# Fitting a nanobody to an acidic surface of an enamine/imine deaminase

How does a protein grip a surface crowded with carboxylates? These groups are well solvated in water, and covering them carries a cost. That is the problem posed by this site on a bacterial enamine/imine deaminase, where acidic residues mingle with nonpolar ones across helices and loops.

Target: MSRRTVNASNAAAVGPYSHATWAGDLLFCSGQTPLDPSNGKLVDGNVADQTRQCFDNLFQVLEAAGLEPDDVVSVNVYLTDMDDFAQMNEIYATRFSSPYPARTTIGCASLPLGARIEIGLTAKRHS

Starting nanobody: DVQLQASGGGSVQAGGSLRLSCVASQNGVFSSSVGWYRQVPGSQRERVALIVSEIIRYAGSVEGRFTISRDNAKNSIYLQMNNLKPEDSAVYYCRAYSKTIYWGQGTQVTVSS

All structures and outcomes here come from computational prediction and may differ from real binding. Numbering is sequential along each chain, without an antibody numbering scheme.

At the start, the binder's Arg47 forms salt bridges with target Glu68 and Asp71, and its Arg95 with Glu68 and Asp70. The binder's CDR2 loop lies along target residues 63 to 68, while CDR3 reaches Asp56, Phe59, Pro69, Phe96 and Ser97. Each design is compared with the best design so far.

## 1. I55N and I101P

Problem: Does the version with I55N and I101P have improved predicted binding over the starting nanobody?

Solution: Yes, predicted binding improves. In CDR2, Ile55 packs against target Gly66, which Asn55 only grazes. In CDR3, Pro101 trades isoleucine's packing on target Phe96 and Ser97 for light contact along residues 94 to 97. Nearby, binder Tyr97 and Lys99 gain contacts with target Arg95, though binder Tyr37 loses its hydrogen bond to Glu68. Proline may reshape the loop, but neither mutation can be credited alone. Both are carried forward.

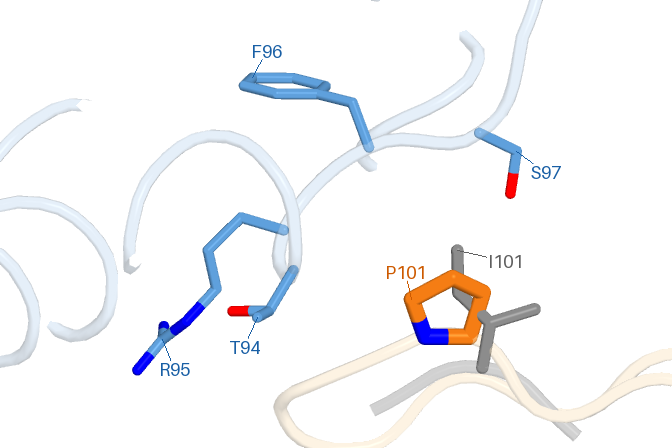
I101P beside target Thr94, Arg95, Phe96 and Ser97, with the old side chain gray, the new one orange and target residues blue. In every panel, a dashed line is a polar contact in that particular model; the description keeps to bonds found in a majority of the models.

## 2. P101Y

Problem: Is P101Y expected to improve or worsen binding?

Solution: It is expected to worsen it. Tyrosine goes beyond proline's light touch, packing on target Phe96 and Ser97 and hydrogen bonding to Asp70. However, binder Tyr97 loses its hold on target Arg95, and binder Lys99 stops packing on Asp56. The large ring may displace its neighbours. Pro101 stays.

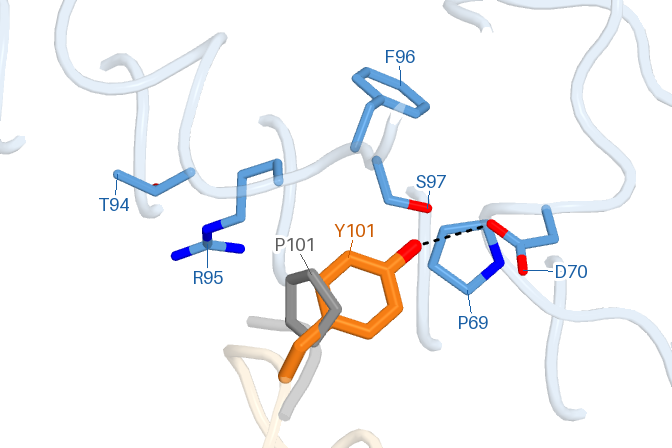
P101Y with target Pro69, Asp70 and Thr94 through Ser97.

## 3. R57V and Y97L

Problem: Which way does predicted affinity move with R57V and Y97L?

Solution: Sharply downward, with no reliable binding mode to inspect. Arg57 in CDR2 normally pairs with target Asp71 and hydrogen bonds to the His126 backbone, and valine can do neither. Tyr97 in CDR3 packs against target Phe59, Pro69 and Arg95, and leucine lacks its broad ring. Either loss could be responsible, and both mutations are dropped.

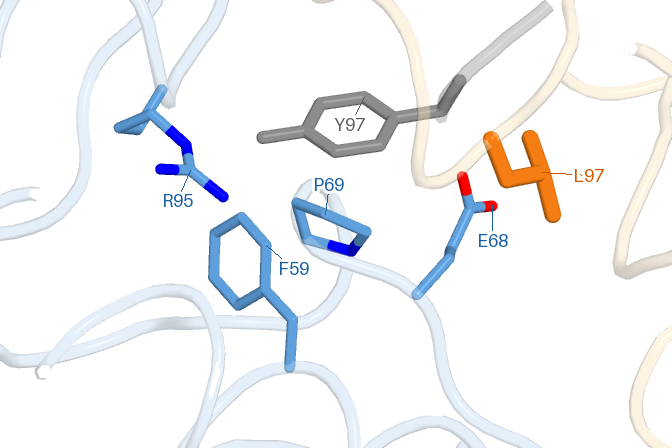
Y97L with target Phe59, Glu68, Pro69 and Arg95.

## 4. V52S and R57Y

Problem: Suppose we swap in V52S and R57Y. Would that be a predicted upgrade?

Solution: No, a large downgrade, and the complex becomes uncertain. Within CDR2, serine puts a polar group where Val52 rests on target Gly66, and tyrosine removes the charge that pairs with target Asp71. Both are plausible costs, which this design cannot separate. Neither mutation is kept.

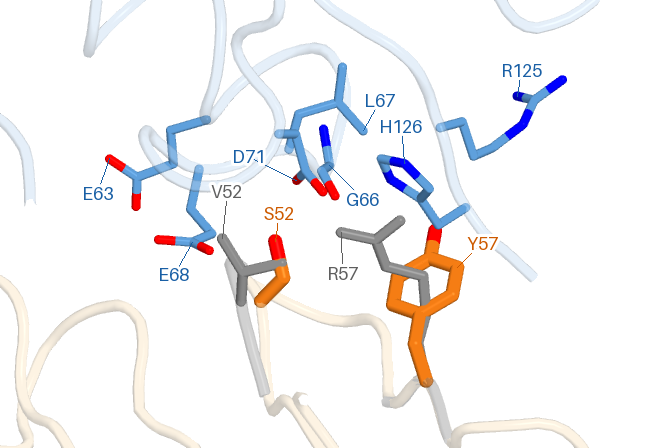
V52S and R57Y, laid onto the earlier design's pose, with target Glu63, Gly66, Glu68, Asp71 and His126.

## 5. K99T

Problem: Does K99T confer better predicted recognition of the target?

Solution: No, predicted recognition worsens. Lys99 in CDR3 packs against target Asp56 and forms a salt bridge with it. Threonine retains only the backbone hydrogen bond to target Arg95. The lost contacts may contribute, or a branched side chain may suit this loop poorly, so we cannot conclude that the charge is required. Lys99 stays.

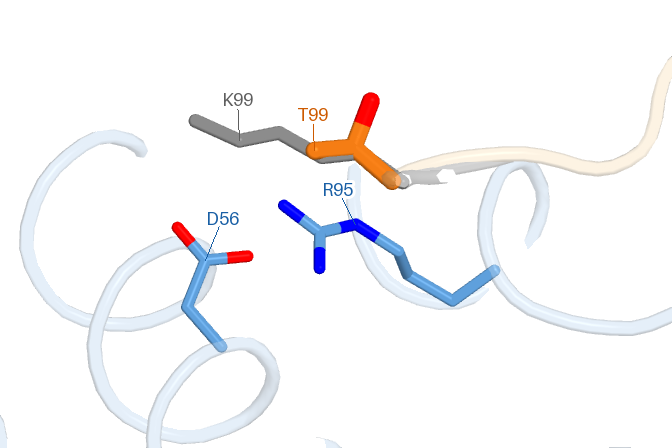
K99T with target Asp56 and Arg95.

## 6. V52E and K99L

Problem: Is the variant with V52E and K99L modelled as a weaker or stronger partner?

Solution: Much weaker, it appears, and it finds no convincing placement. Glutamate replaces the valine against target Gly66, bringing negative charge near target Glu63 and Glu68, where repulsion is likely. Leucine gives up the salt bridge to target Asp56. Their shares of the damage are unknown, and both are discarded.

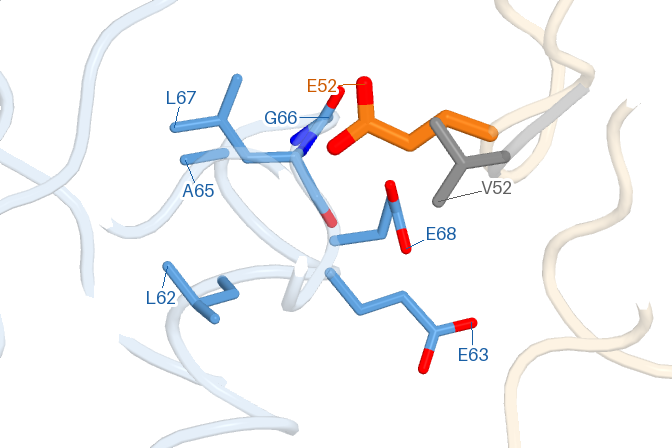
V52E, laid onto the earlier design's pose, with target Glu63, Gly66, Leu67 and Glu68.

## 7. K99Y and P101W

Problem: Do K99Y and P101W improve predicted binding over the best design so far?

Solution: No, predicted binding declines steeply, leaving no dependable structure. Two large rings enter CDR3, replacing the lysine at target Asp56 and the compact proline beside target residues 94 to 97. Crowding is a reasonable guess, consistent with P101Y. Neither mutation is retained.

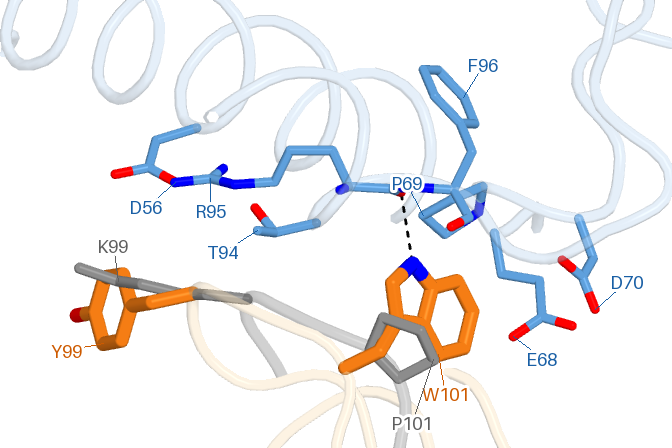
K99Y and P101W with target Asp56, Asp70 and Thr94 through Phe96.

## 8. V52A and S53G

Problem: Should we expect V52A and S53G to improve or worsen binding?

Solution: To worsen it greatly, with the binder's position left unresolved. Alanine offers target Gly66 less surface than valine does. Glycine removes the hydroxyl of Ser53, a residue that hydrogen bonds to target Glu63, and may loosen CDR2. This pair alone cannot tell us which matters, and it is set aside.

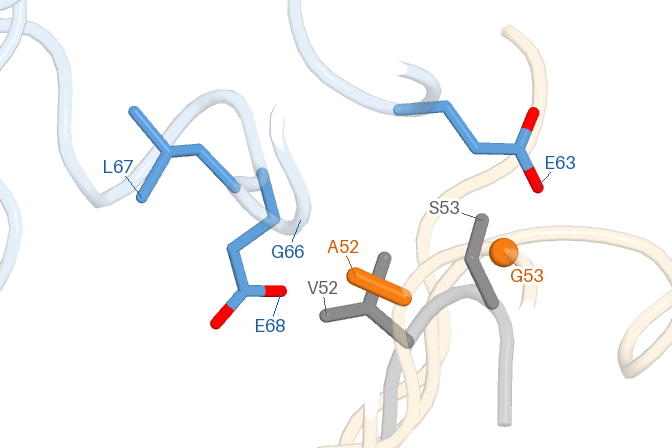
V52A and S53G with target Glu63, Gly66, Leu67 and Glu68.

## 9. S32R

Problem: In which direction does S32R move computed affinity?

Solution: Upward. Ser32 in CDR1 has no consistent contact with the target, whereas arginine reaches the target's helical Glu63 and forms a salt bridge. The long, positive side chain probably helps by adding a charge pair without sacrificing a contact at its own position. S32R joins the best design so far.

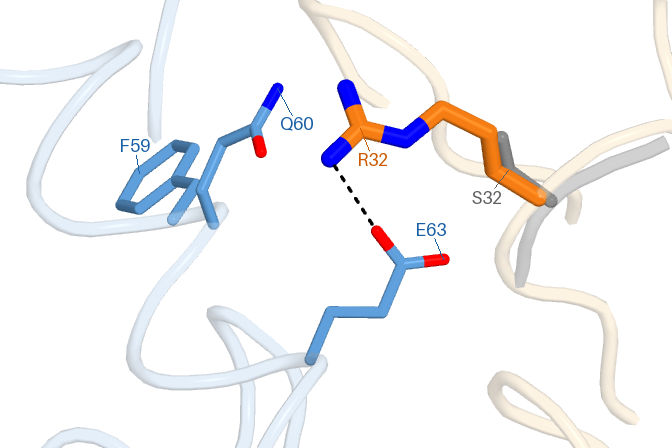
S32R with target Phe59, Gln60 and Glu63.

## 10. V52A

Problem: With Arg32 in place, would V52A alone be a predicted upgrade?

Solution: No, a severe downgrade, without a trustworthy bound arrangement. Val52 now packs against target Glu63, Gly66 and Leu67. Removing just two methyl groups is enough to upset the prediction, suggesting that valine fills a snug space against this helix end and loop. That could also explain design 8. Val52 stays.

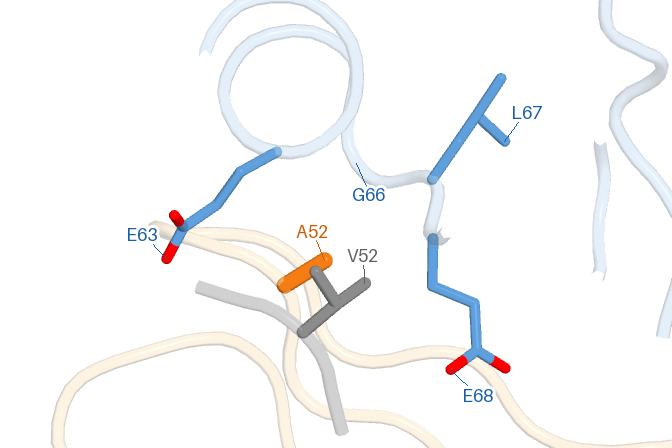
V52A with target Glu63, Gly66, Leu67 and Glu68.

## 11. S53Y and Y97I

Problem: Do S53Y and Y97I confer improved recognition in the model?

Solution: No, modelled recognition is far worse, and no clear complex emerges. Tyrosine adds bulk where Ser53 only brushes target Glu63. Isoleucine removes the ring that lies against target Phe59, Pro69 and Arg95. This echoes design 3, but a second mutation again clouds the cause. Both are dropped.

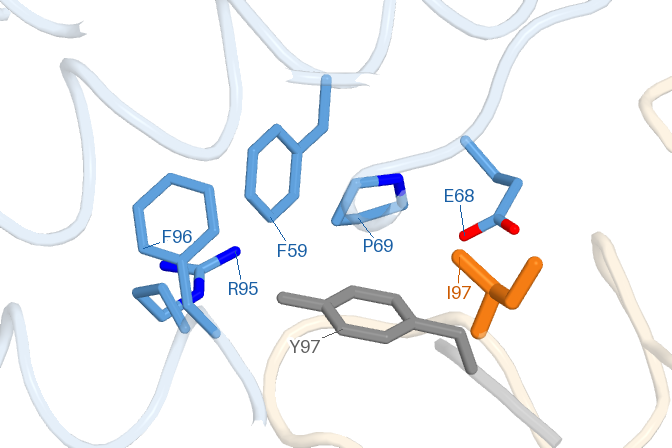
Y97I with target Phe59, Glu68, Pro69, Arg95 and Phe96.

## 12. S33N and P101D

Problem: Do S33N and P101D make a weaker or stronger predicted partner?

Solution: A far weaker one, it appears, with no settled docking position. Asparagine puts a larger polar group where Ser33 of CDR1 meets target Glu68. Aspartate puts a negative charge beside target Phe96, not far from Asp70. Either may be costly to bury, and neither is kept.

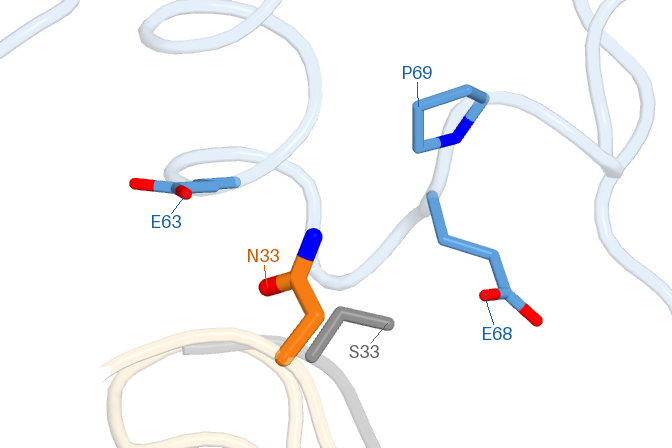
S33N with target Glu63, Glu68 and Pro69.

## 13. S53G and T100I

Problem: Has predicted binding improved in the version with S53G and T100I?

Solution: No, it is about on a par. Glycine skims target Glu63 as serine does, and in CDR3 isoleucine packs on target Thr94 as threonine does. Unless their effects cancel, neither hydroxyl seems essential. The best design so far is unchanged.

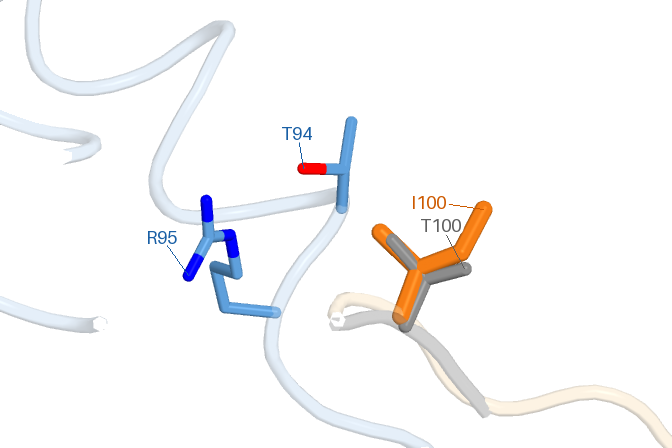
T100I with target Thr94 and Arg95.

## 14. R95K and P101L

Problem: Are R95K and P101L predicted to improve or worsen binding?

Solution: Neither; the pair looks neutral. The binder's Arg95 in CDR3 pairs with target Glu68 and packs on Asp70, while lysine forms salt bridges with both. Leu101 turns proline's light contact into packing on target Phe96 and Ser97. Elsewhere, binder Thr100 gains a hydrogen bond to the target's Thr94 backbone, and binder Lys99 loses its salt bridge. Gains and losses may balance, and the pair is not adopted.

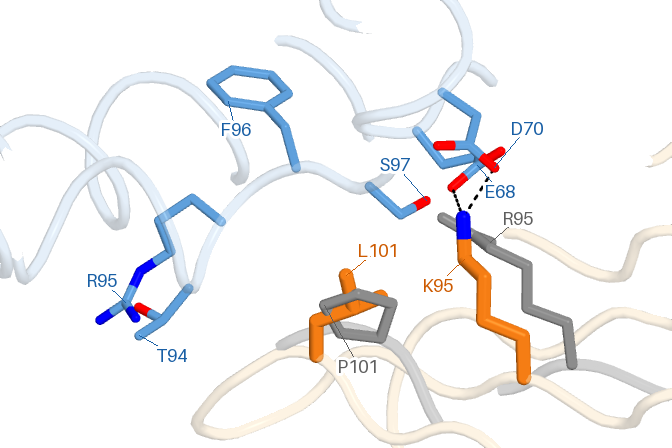
R95K and P101L with target Glu68, Asp70 and Thr94 through Ser97.

## 15. K99G and T100I

Problem: Where does predicted affinity go with K99G and T100I?

Solution: Nowhere; it roughly stays put. Glycine abandons target Asp56 but keeps the backbone hydrogen bond to target Arg95. Ile100 still packs on target Thr94, and binder Arg32 gains packing on Glu63. The Asp56 salt bridge thus looks dispensable here, and the contacts do not clearly explain why K99T fares worse. Neither mutation is carried forward.

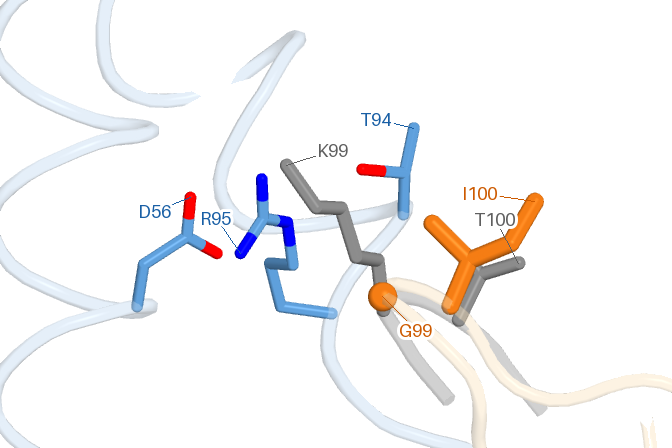
K99G and T100I with target Asp56, Thr94 and Arg95.

## 16. L50P and Y97P

Problem: Suppose we introduce L50P and Y97P. Is that an expected upgrade?

Solution: No, a major downgrade, with no credible pose. Leu50 in CDR2 packs on target Glu68, and Tyr97 covers target Phe59, Pro69 and Arg95. Proline shortens both side chains and removes their backbone NH groups, so the binder's own shape may suffer along with its contacts. Both are discarded.

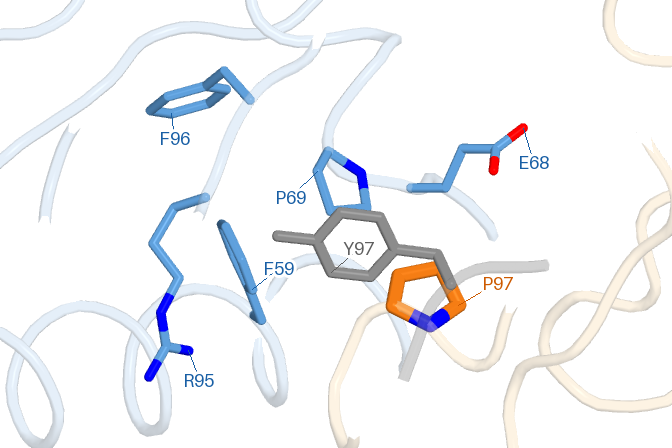
Y97P with target Phe59, Glu68, Pro69, Arg95 and Phe96.

## 17. S33V and P101L

Problem: Do S33V and P101L confer improved predicted recognition?

Solution: Yes, predicted recognition improves. Ser33 packs on target Glu68 alone, while valine spans Glu63 and Glu68, plausibly against their nonpolar stems. Leu101 again replaces light contact with packing on target Phe96 and Ser97. Binder Val52 gains packing on Glu68, and binder Ser53 and Thr100 gain hydrogen bonds to the target backbone. Meanwhile, binder Lys99 loses its Asp56 salt bridge, and both it and Tyr97 lose hydrogen bonds to target Arg95. Design 14 hints that valine makes the difference, but neither mutation is tested alone. Both are kept.

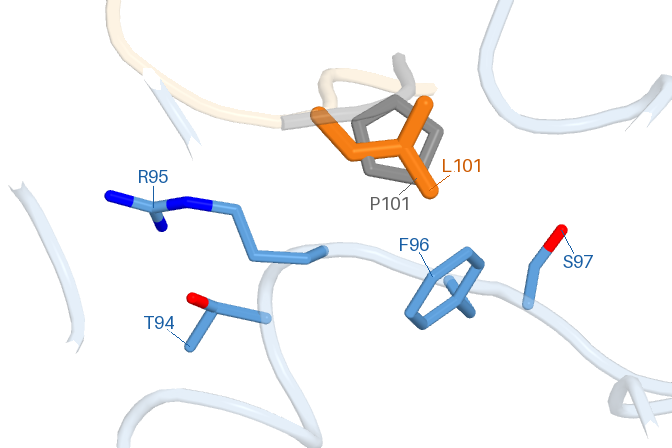
P101L with target Thr94, Arg95, Phe96 and Ser97.

## What this target wants

The best design overall is design 17, which differs from the start by S32R, S33V, I55N and I101L. Its predicted binding is far better than the starting nanobody's, although confidence in the modelled interface is only moderate.

Final nanobody: DVQLQASGGGSVQAGGSLRLSCVASQNGVFSRVVGWYRQVPGSQRERVALIVSENIRYAGSVEGRFTISRDNAKNSIYLQMNNLKPEDSAVYYCRAYSKTLYWGQGTQVTVSS

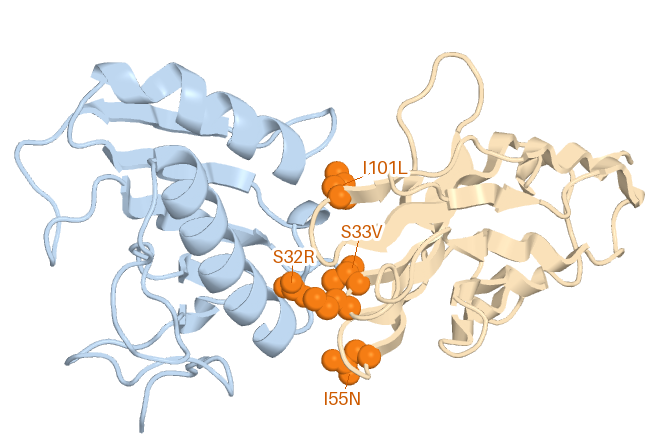
The final complex, with the target pale blue, the binder pale orange and side chains that differ from the start as orange spheres.

The predictions favor positive side chains facing the target's acids: binder Arg32 at Glu63, Arg47 at Glu68 and Asp71, Arg57 at Asp71, and Arg95 at Glu68. Only Arg32 has its benefit isolated, and lysine may serve at binder position 95. Binder Tyr37 adds a hydrogen bond to target Asp70, while pairing with target Asp56 appears optional.

They also favor closely fitted nonpolar groups. Binder Val33, Leu50 and Val52 cover the stretch from target Glu63 to Glu68, with the strongest evidence for Val52. Binder Tyr97 supplies a ring against target Phe59 and Arg95, and every design replacing it fares badly, though always with another mutation present. Leucine at binder position 101 suits target Phe96 and Ser97, while positions 53 and 100 seem to tolerate some change.

The predictions argue against shrinking binder Val52, threonine at position 99 and large rings at 101. Less directly, they discourage polar groups at 52, new acids near the target's carboxylates, and prolines at 50 and 97.